The target is a NifU N-terminal domain-containing protein of the NIF system for iron-sulfur cluster assembly. Its binding site combines helical surfaces with short strands and loops rich in glycine, serine and cysteine.

Target sequence: MEKGIPSDMYREHILELYKSPSNFGTLKNPSHESTEYNSVCGDEITIQLLIKNKVVKDIKFSGSGCVISTVSASLLTDKIKGMSPEDVKELSNKDILKLLKIKITPARIKCALLSLEAAKKALK

The binder is a 116-residue nanobody that starts as: QVQLVESGGGLVQPRGSLRLSCAASGFTFSDAKMSWYRQAPGKEREMVSTIAGFNGKTNYSDSVKGRFTISRDNAKNTVYLHMNSLKPEDTAVYYCNAQDIEFDPWGQGTQVTVSS

Folding the sequences together gives this model.
């Protein structure tokens, strides 16, 4: 996402990601997997990782969610591909909120963080 | 203007059925996650069921799983909740909610009363 994009253009980019998210799907033989569920809003995200030679070689996410949780998962999985598991574990909630580049209401913060929680738990 | 209008509530006997409808306007319905929540007297609002706009995937709270079915009709901008095998514990005001990138509107609610 480029810095300085006008709000309306960035909003349309977010909607494009929602409709066609990066890394959506499943892996045949994941090395790590976790599913996280937010009972308050009903969002569900599954993260599957393939780790080889201490690197996230491939990653997929699936599930159901709102625009925020789905776009967050798409952006996060793009960021994680190529990282070490240790670096993934060091990602903060603040790092993920920065990827979205939109204001997240308090009620929707858990939706924005769901994929990060799934990724970290998959690596436990 | 963004609006959600619920309908279909009423009084029903235990083990009966109802269909709730929520008509949406003022936003792109097909993009939104649509949800039903309910609030019984003296309790906090709780999620009942959701249906994603992206892939149509559904989720249900454990208390209604197997008894309730959520569906959407994008041509009519309407989400439904088919409630079967109703119990007195299902008595509540049922609210429709939509979530897209900008809007998080709620409907006014429709009362469902299950009496023995």
């Amino acid at each position: 996402m480029e810095k300085g994009i006008p709000s309306d253009m960035y909003r349309e980019h977010i909607l494009e990601l929602y409709k066609s998210p990066s890394n959506f799907g499943t892996l045949k033989n994941p090395s790590h997997e976790s599913t996280e569920y937010n009972s308050v809003c009903g969002d569900e995200i599954t993260i599957q990782l393939l780790i080889k030679n201490k690197v996230v070689k491939d990653i997929k996410f699936s599930g159901s969610g709102c625009v925020i949780s789905t776009v967050s998962a798409s952006l996060l999985t793009d960021k994680i591909k190529g990282m070490s598991p240790e670096d993934v574990k060091e990602l903060s909630n603040k790092d993920i909120l920065k990827l979205l580049k939109i204001k997240i209401t308090p009620a929707r913060i858990k939706c924005a963080l769901l994929s990060l929680e799934a990724a970290k738990k998959a690596l436990k | 203007q963004v609006q959600l209008v619920e309908s279909g509530g009423g009084l029903v006997q235990p083990r009966g059925s109802l269909r709730l409808s929520c008509a949406a306007s003022g936003f792109t319905f097909s993009d939104a996650k649509m949800s039903w929540y309910r609030q019984a007297p003296g309790k906090e609002r709780e999620m009942v069921s959701t249906i994603a706009g992206f892939n149509g995937k559904t989720n249900y709270s454990d208390s209604v799983k197997g008894r309730f079915t959520i569906s959407r009709d994008n041509a009519k901008n309407t989400v439904y909740l088919h409630m079967n095998s109703l119990k007195p514990e299902d008595t509540a005001v049922y609210y429709c909610n939509a979530q897209d990138i900008e809007f998080d509107p709620w409907g006014q609610g429709t009362q469902v009363t299950v009496s023995s």

Numbering is sequential along each chain and follows no antibody scheme. All structures and changes in binding are computed, not measured.

At the outset, the binder's CDR1 and CDR2 loops meet target Tyr18, Lys19 and the segments around Cys41 and Ser64, while CDR3 reaches target Arg11 and Arg108. Each variant is made from the template, the best design so far.

Carrying F54D and E102Y, the binder is predicted to bind more weakly than the template. Binder Phe54 ordinarily rests against target Tyr18, Pro21 and Phe24, and Glu102 pairs with target Arg11. The variant cannot be placed reliably, but a charge on a nonpolar patch and a lost salt bridge are both plausible costs.

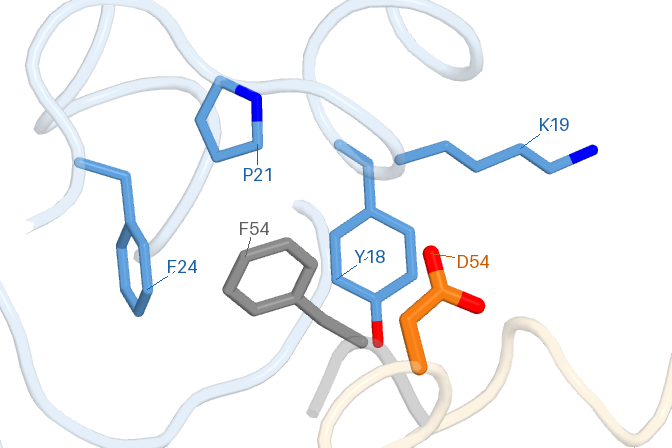
F54D is laid onto the template's pose near target Tyr18, Pro21 and Phe24, with the old side chain gray, the new one orange and target residues blue. Here and below, any dashes link polar atoms that lie close in one sampled model; the text counts only contacts that most of the models share.

The binder carrying Q99R and I101L is expected to outperform the template. Leu101 keeps isoleucine's contacts with target Arg11, Ile14, Leu15 and Val67 and adds a backbone hydrogen bond to Arg108. Binder Arg99 gains contact with target Cys66, although it brings a like charge near Arg108. Either substitution could supply the gain, and both enter the template.

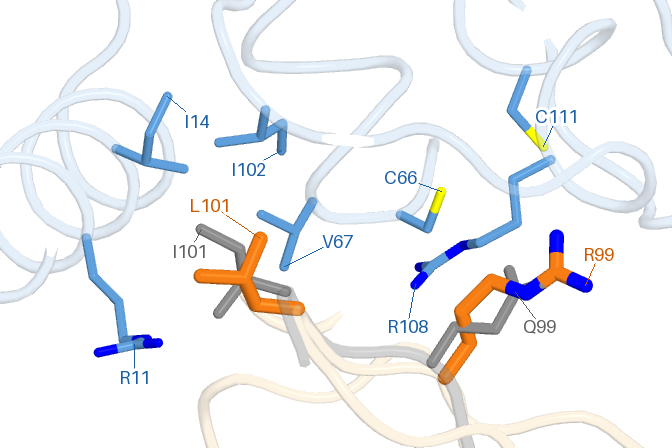
Q99R and I101L are shown with target Arg11, Ile14, Cys66, Val67 and Arg108.

For K33Y with E102L, the prediction is greatly impaired binding. Binder Lys33 forms a salt bridge with target Asp43 and a hydrogen bond to the Cys41 backbone, while binder Glu102 pairs with target Arg11. No dependable pose emerges, but neither neutral replacement could preserve its salt bridge.

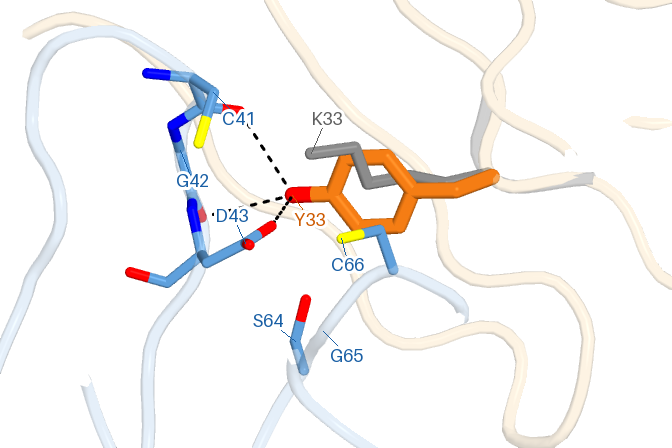
K33Y is shown with target Cys41, Asp43 and Cys66.

Consider F54D with N55S, which is predicted to reduce binding sharply. The template uses Phe54 to cover the patch around target Tyr18, and Asn55 to hydrogen-bond to the backbone of target Gly63. The new contacts are uncertain. A second loss involving Asp54 suggests that a carboxylate suits this patch poorly, though F54D is not isolated.

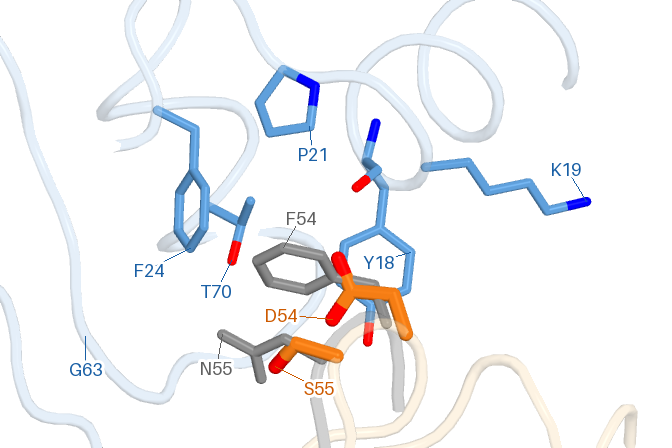
F54D and N55S are shown with target Tyr18, Phe24 and Gly63.

Carrying G53F, the binder forms a weaker predicted interaction than the template does. The backbone of binder Gly53 hydrogen-bonds to target Tyr18. The variant's placement is unresolved, but a bulky ring may crowd this close approach or disfavor a loop shape that glycine allows.

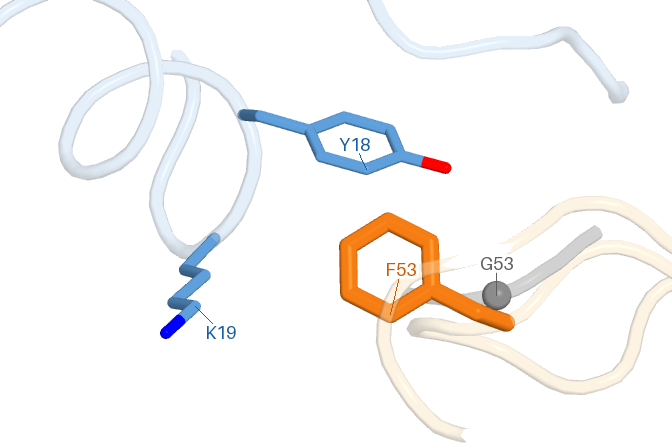
G53F is shown with target Tyr18 and Lys19.

The R99K variant roughly matches the template in computed binding. Lysine still touches target Arg108 but no longer Cys66. Binder Asp31 also loses its salt bridge to target Lys19, and binder Leu101 its hydrogen bond to target Arg108. These contacts do not explain the even result, and the template keeps Arg99.

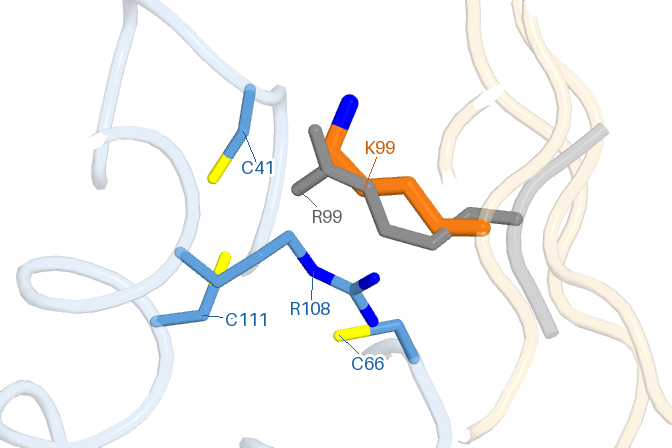
R99K is shown with target Cys41, Cys66 and Arg108.

For A52K with K57Y, modelling gives severely impaired binding. Binder Ala52 only grazes target Ser64 and Gly65, while binder Lys57 lies against target Gly63 and Ser64. With no trustworthy pose, one can only infer that a long cation at 52 or a ring at 57 fits this loop poorly.

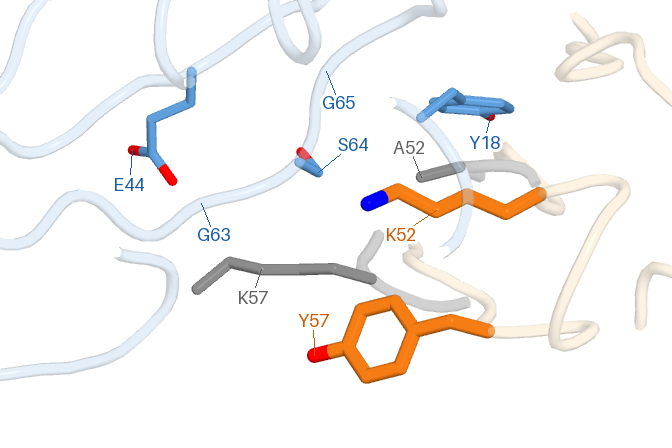
A52K and K57Y are shown with target Gly63, Ser64 and Gly65.

K33R on its own is predicted to reduce binding. Arginine retains the charge with which binder Lys33 engages target Asp43, yet the variant finds no convincing placement. Charge alone thus seems insufficient, and the broad guanidinium group may not fit between target Cys41 and Cys66 as lysine does.

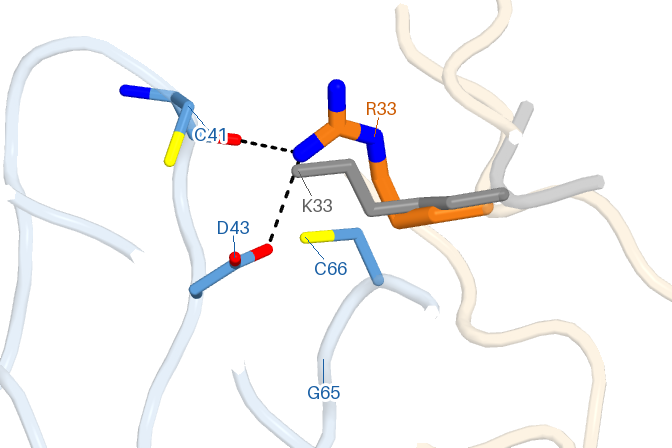
K33R is shown with target Cys41, Asp43 and Cys66.

Carrying K57N and R99D, the binder is expected to hold the target less tightly than the template does. Both substitutions shorten side chains that touch the target, Lys57 at target Gly63 and Ser64, and Arg99 at target Cys66 and Arg108. Lost reach may be responsible, although the new geometry is unknown.

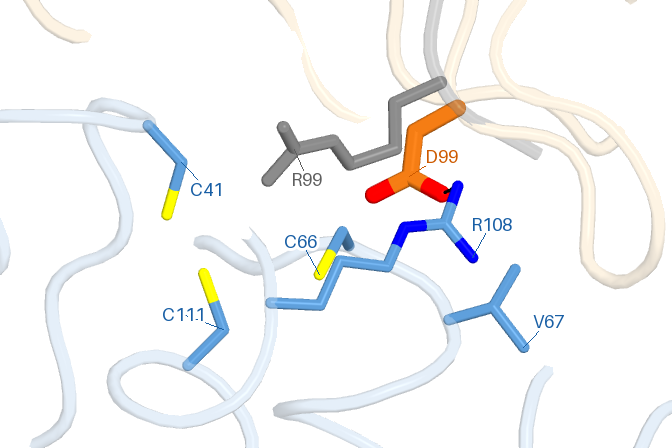
R99D is shown with target Cys41, Cys66 and Arg108.

The binder with R99P and E102D falls far below the template in predicted binding. Its contacts cannot be assigned. Proline removes the long side chain lying against target Cys66 and Arg108 and constrains CDR3, while aspartate may be too short to reproduce glutamate's salt bridge with target Arg11.

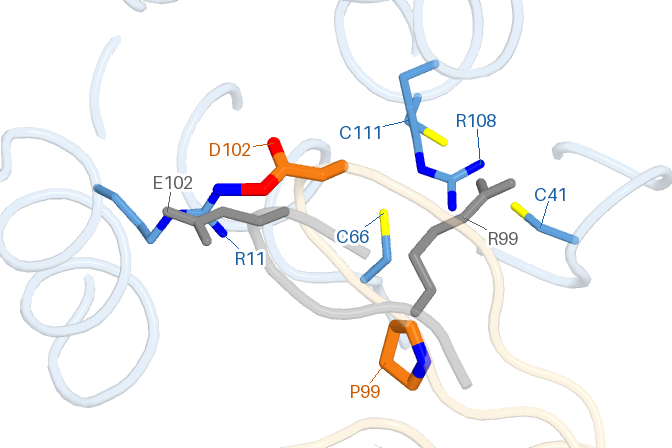
R99P and E102D are shown with target Arg11, Cys66 and Arg108.

For T50P, the prediction is essentially unaltered binding. Binder Thr50 scarcely meets target Cys41 and Gly42, whereas proline packs against Gly42. Binder Met47 gains contact with target Cys41, but binder Asn59 loses its hydrogen bond to the target Gly42 backbone. These changes may cancel, and Thr50 is retained.

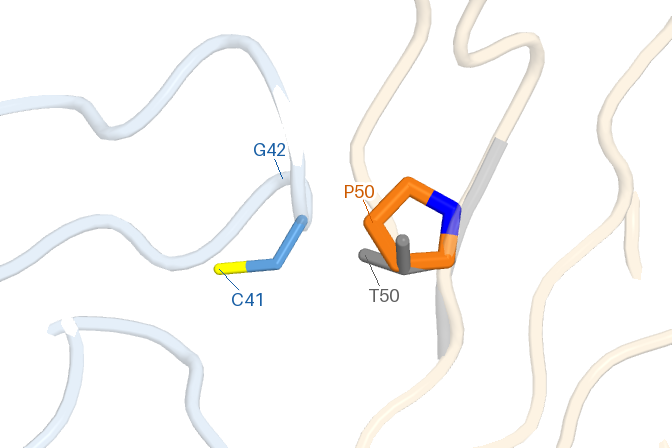
T50P is shown with target Cys41 and Gly42.

Pairing K33I with L101F is predicted to reduce binding greatly. Isoleucine cannot replace lysine's salt bridge to target Asp43, and phenylalanine adds bulk where leucine meets target Ile14, Leu15 and Val67. No reliable structure results, and the two effects cannot be separated.

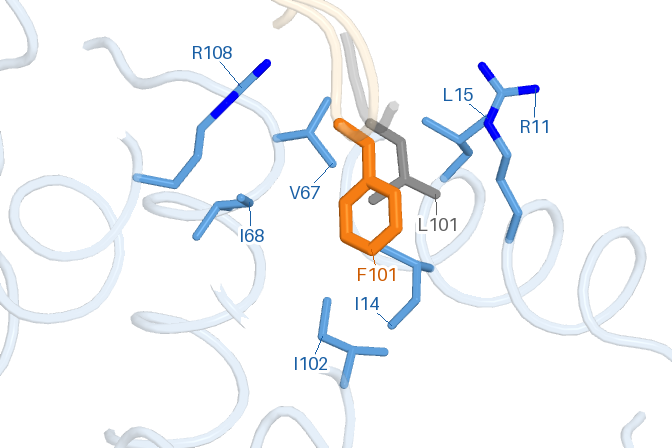
L101F is shown with target Ile14, Leu15 and Val67.

Carrying N59K, the binder forms a far weaker computed interaction than the template does. Binder Asn59 touches the target's Tyr37 and hydrogen-bonds to its Ser64 and its Gly42 backbone. The variant's pose is uncertain, but lysine is longer and cannot accept a hydrogen bond, so it probably fits this polar niche poorly.

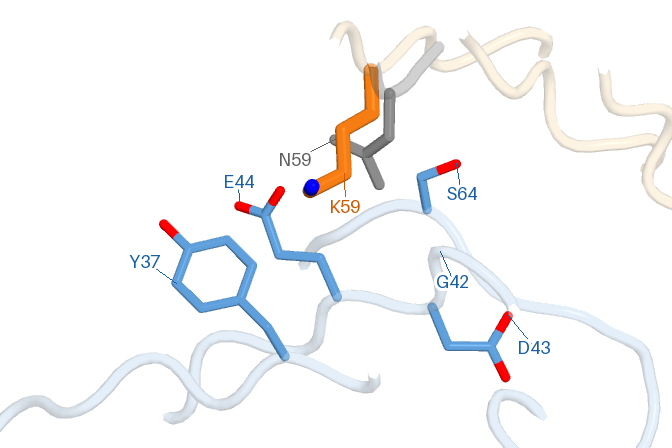
N59K is shown with target Tyr37, Gly42 and Ser64.

The R99E variant is expected to underperform the template by a wide margin. An acid might seem a better neighbor for target Arg108 than binder Arg99 is, yet no credible pose is found. Since lysine is tolerated here, the wider surroundings may matter more than the nearest charge, though the contacts leave this unexplained.

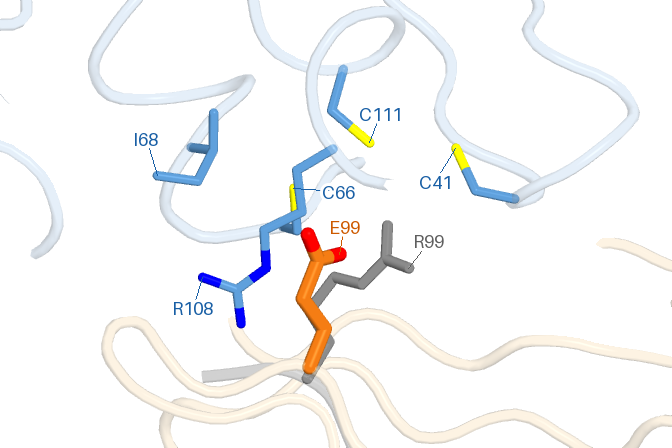
R99E is shown with target Cys41, Cys66 and Arg108.

For A52D with F54L, modelling gives improved binding. Asp52 packs against target Ser64, which alanine hardly reaches. Leu54 keeps contact with target Tyr18, Pro21 and Phe24 and exchanges Thr70 for Lys19, so a ring appears unnecessary here. Although CDR3 loses its contact with target Cys66 and one hydrogen bond to Arg108, the pair is carried forward.

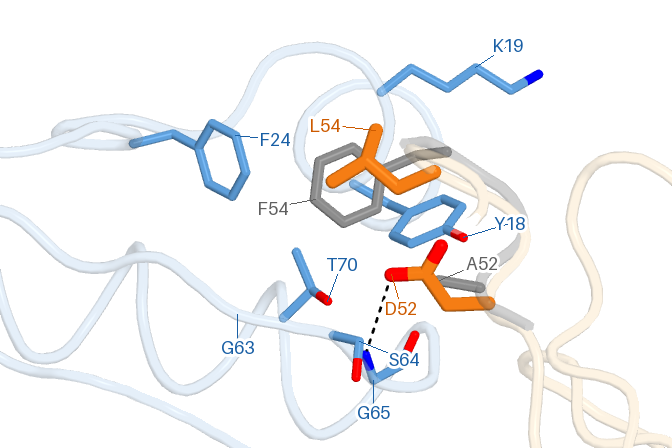
A52D and F54L are shown with target Tyr18, Lys19, Phe24 and Ser64.

D31L on its own is predicted to enhance binding. Leucine gives up a salt bridge with target Lys19 and instead packs against Tyr18 and Lys19. An exposed ion pair often contributes little, so covering the ring and lysine's hydrocarbon stem may be worth more. Elsewhere, binder Lys33 and Asp52 gain hydrogen bonds to target Ser64, while those to target Cys41 and Tyr18 from binder Lys33 and Leu54, respectively, disappear. Leu31 joins the template.

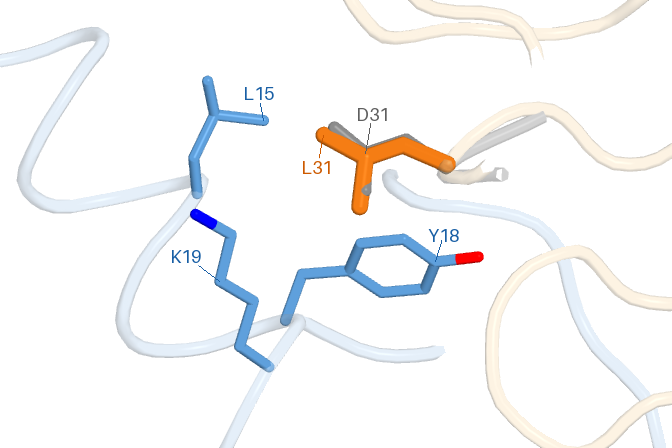
D31L is shown with target Leu15, Tyr18 and Lys19.

Carrying R99F and L101F, the binder is predicted to bind more weakly than the template. Phe99 exchanges target Cys41 for Cys66 and Ile68, and Phe101 adds target Leu15, Ile68 and Ile102. However, binder Lys33 loses its hold on target Ser64 and Gly65, and binder Tyr37 its packing on target Val40. The rings may improve local packing at the expense of the fit elsewhere.

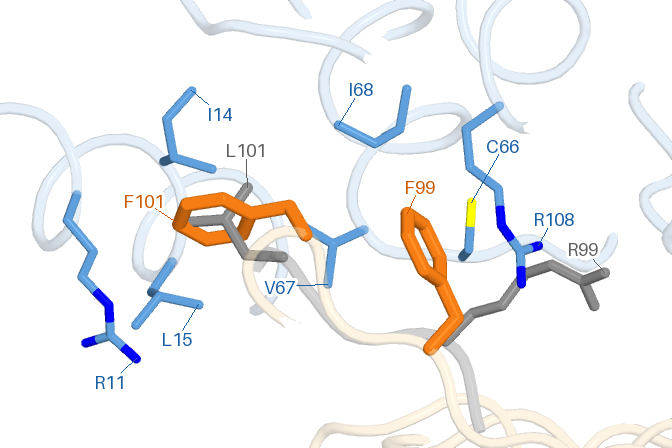
R99F and L101F are shown with target Leu15, Cys66, Ile68 and Arg108.

The binder with L54Y and K57I outperforms the template in computed binding. Each position touches less than before, with Tyr54 keeping target Lys19 but not Tyr18, and Ile57 keeping target Ser64 but not Gly63. The benefit may be indirect, since binder Leu31, Met47 and Asp52 gain contacts with target Leu15, Tyr37 and Gly65, respectively, although binder Asn59 loses its bond to target Gly42. Both substitutions are kept.

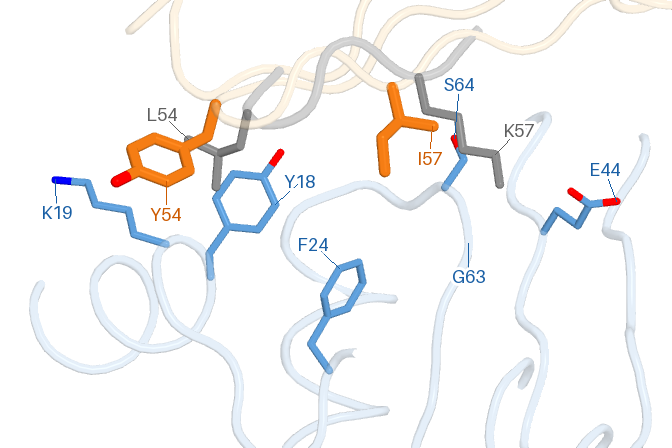
L54Y and K57I are shown with target Tyr18, Lys19, Gly63 and Ser64.

For K33Y with D52R, the prediction is greatly impaired binding. In the template, Lys33 pairs with target Asp43 and hydrogen-bonds to Gly42 and Ser64, while binder Asp52 hydrogen-bonds to target Ser64 and Gly65. The variant cannot be positioned with confidence, but two bulkier residues would probably disrupt this compact network.

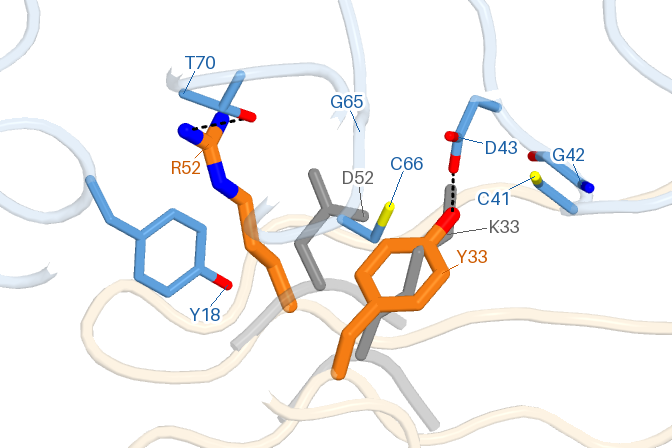
K33Y and D52R are shown with target Gly42, Asp43 and Gly65.

The best design carries D31L, A52D, F54Y, K57I, Q99R and I101L. Its interface is modelled with confidence, and it is predicted to bind far better than the starting nanobody.

Final sequence: QVQLVESGGGLVQPRGSLRLSCAASGFTFSLAKMSWYRQAPGKEREMVSTIDGYNGITNYSDSVKGRFTISRDNAKNTVYLHMNSLKPEDTAVYYCNARDLEFDPWGQGTQVTVSS

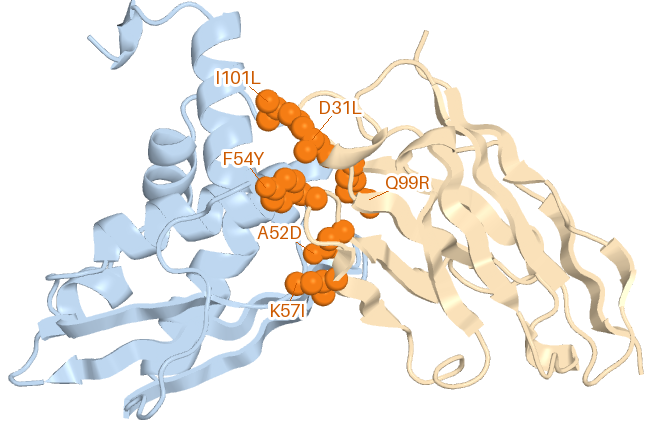
The final complex has the target in pale blue and the binder in pale orange, with side chains that differ from the start as orange spheres.

The predictions favor a polar center with nonpolar packing around it. At the center, binder Lys33 pairs with target Asp43, binder Asp52 hydrogen-bonds to target Ser64 and Gly65, and the binder's framework Tyr37 bonds to the backbone of target Val40 and Cys41. Near target Tyr18 and Lys19, the binder does best with leucine at 31, glycine at 53 and a large uncharged residue at 54, while its Ile57 lies against target Ser64. In CDR3, the predictions favor arginine or lysine at 99, leucine at 101 against target Ile14 and Val67, and glutamate at 102 opposite target Arg11. The preferences at 52, 54, 57, 101 and 102 rest on paired substitutions and are less certain.

The same predictions argue against replacing binder Lys33, even with arginine, and against phenylalanine at 53, lysine at 59 or an acid at 99. More tentatively, they disfavor a long cation at 52, aspartate at 54 and phenylalanine at 101. On this target, neither an apparent charge match nor a larger set of local contacts guarantees stronger predicted binding.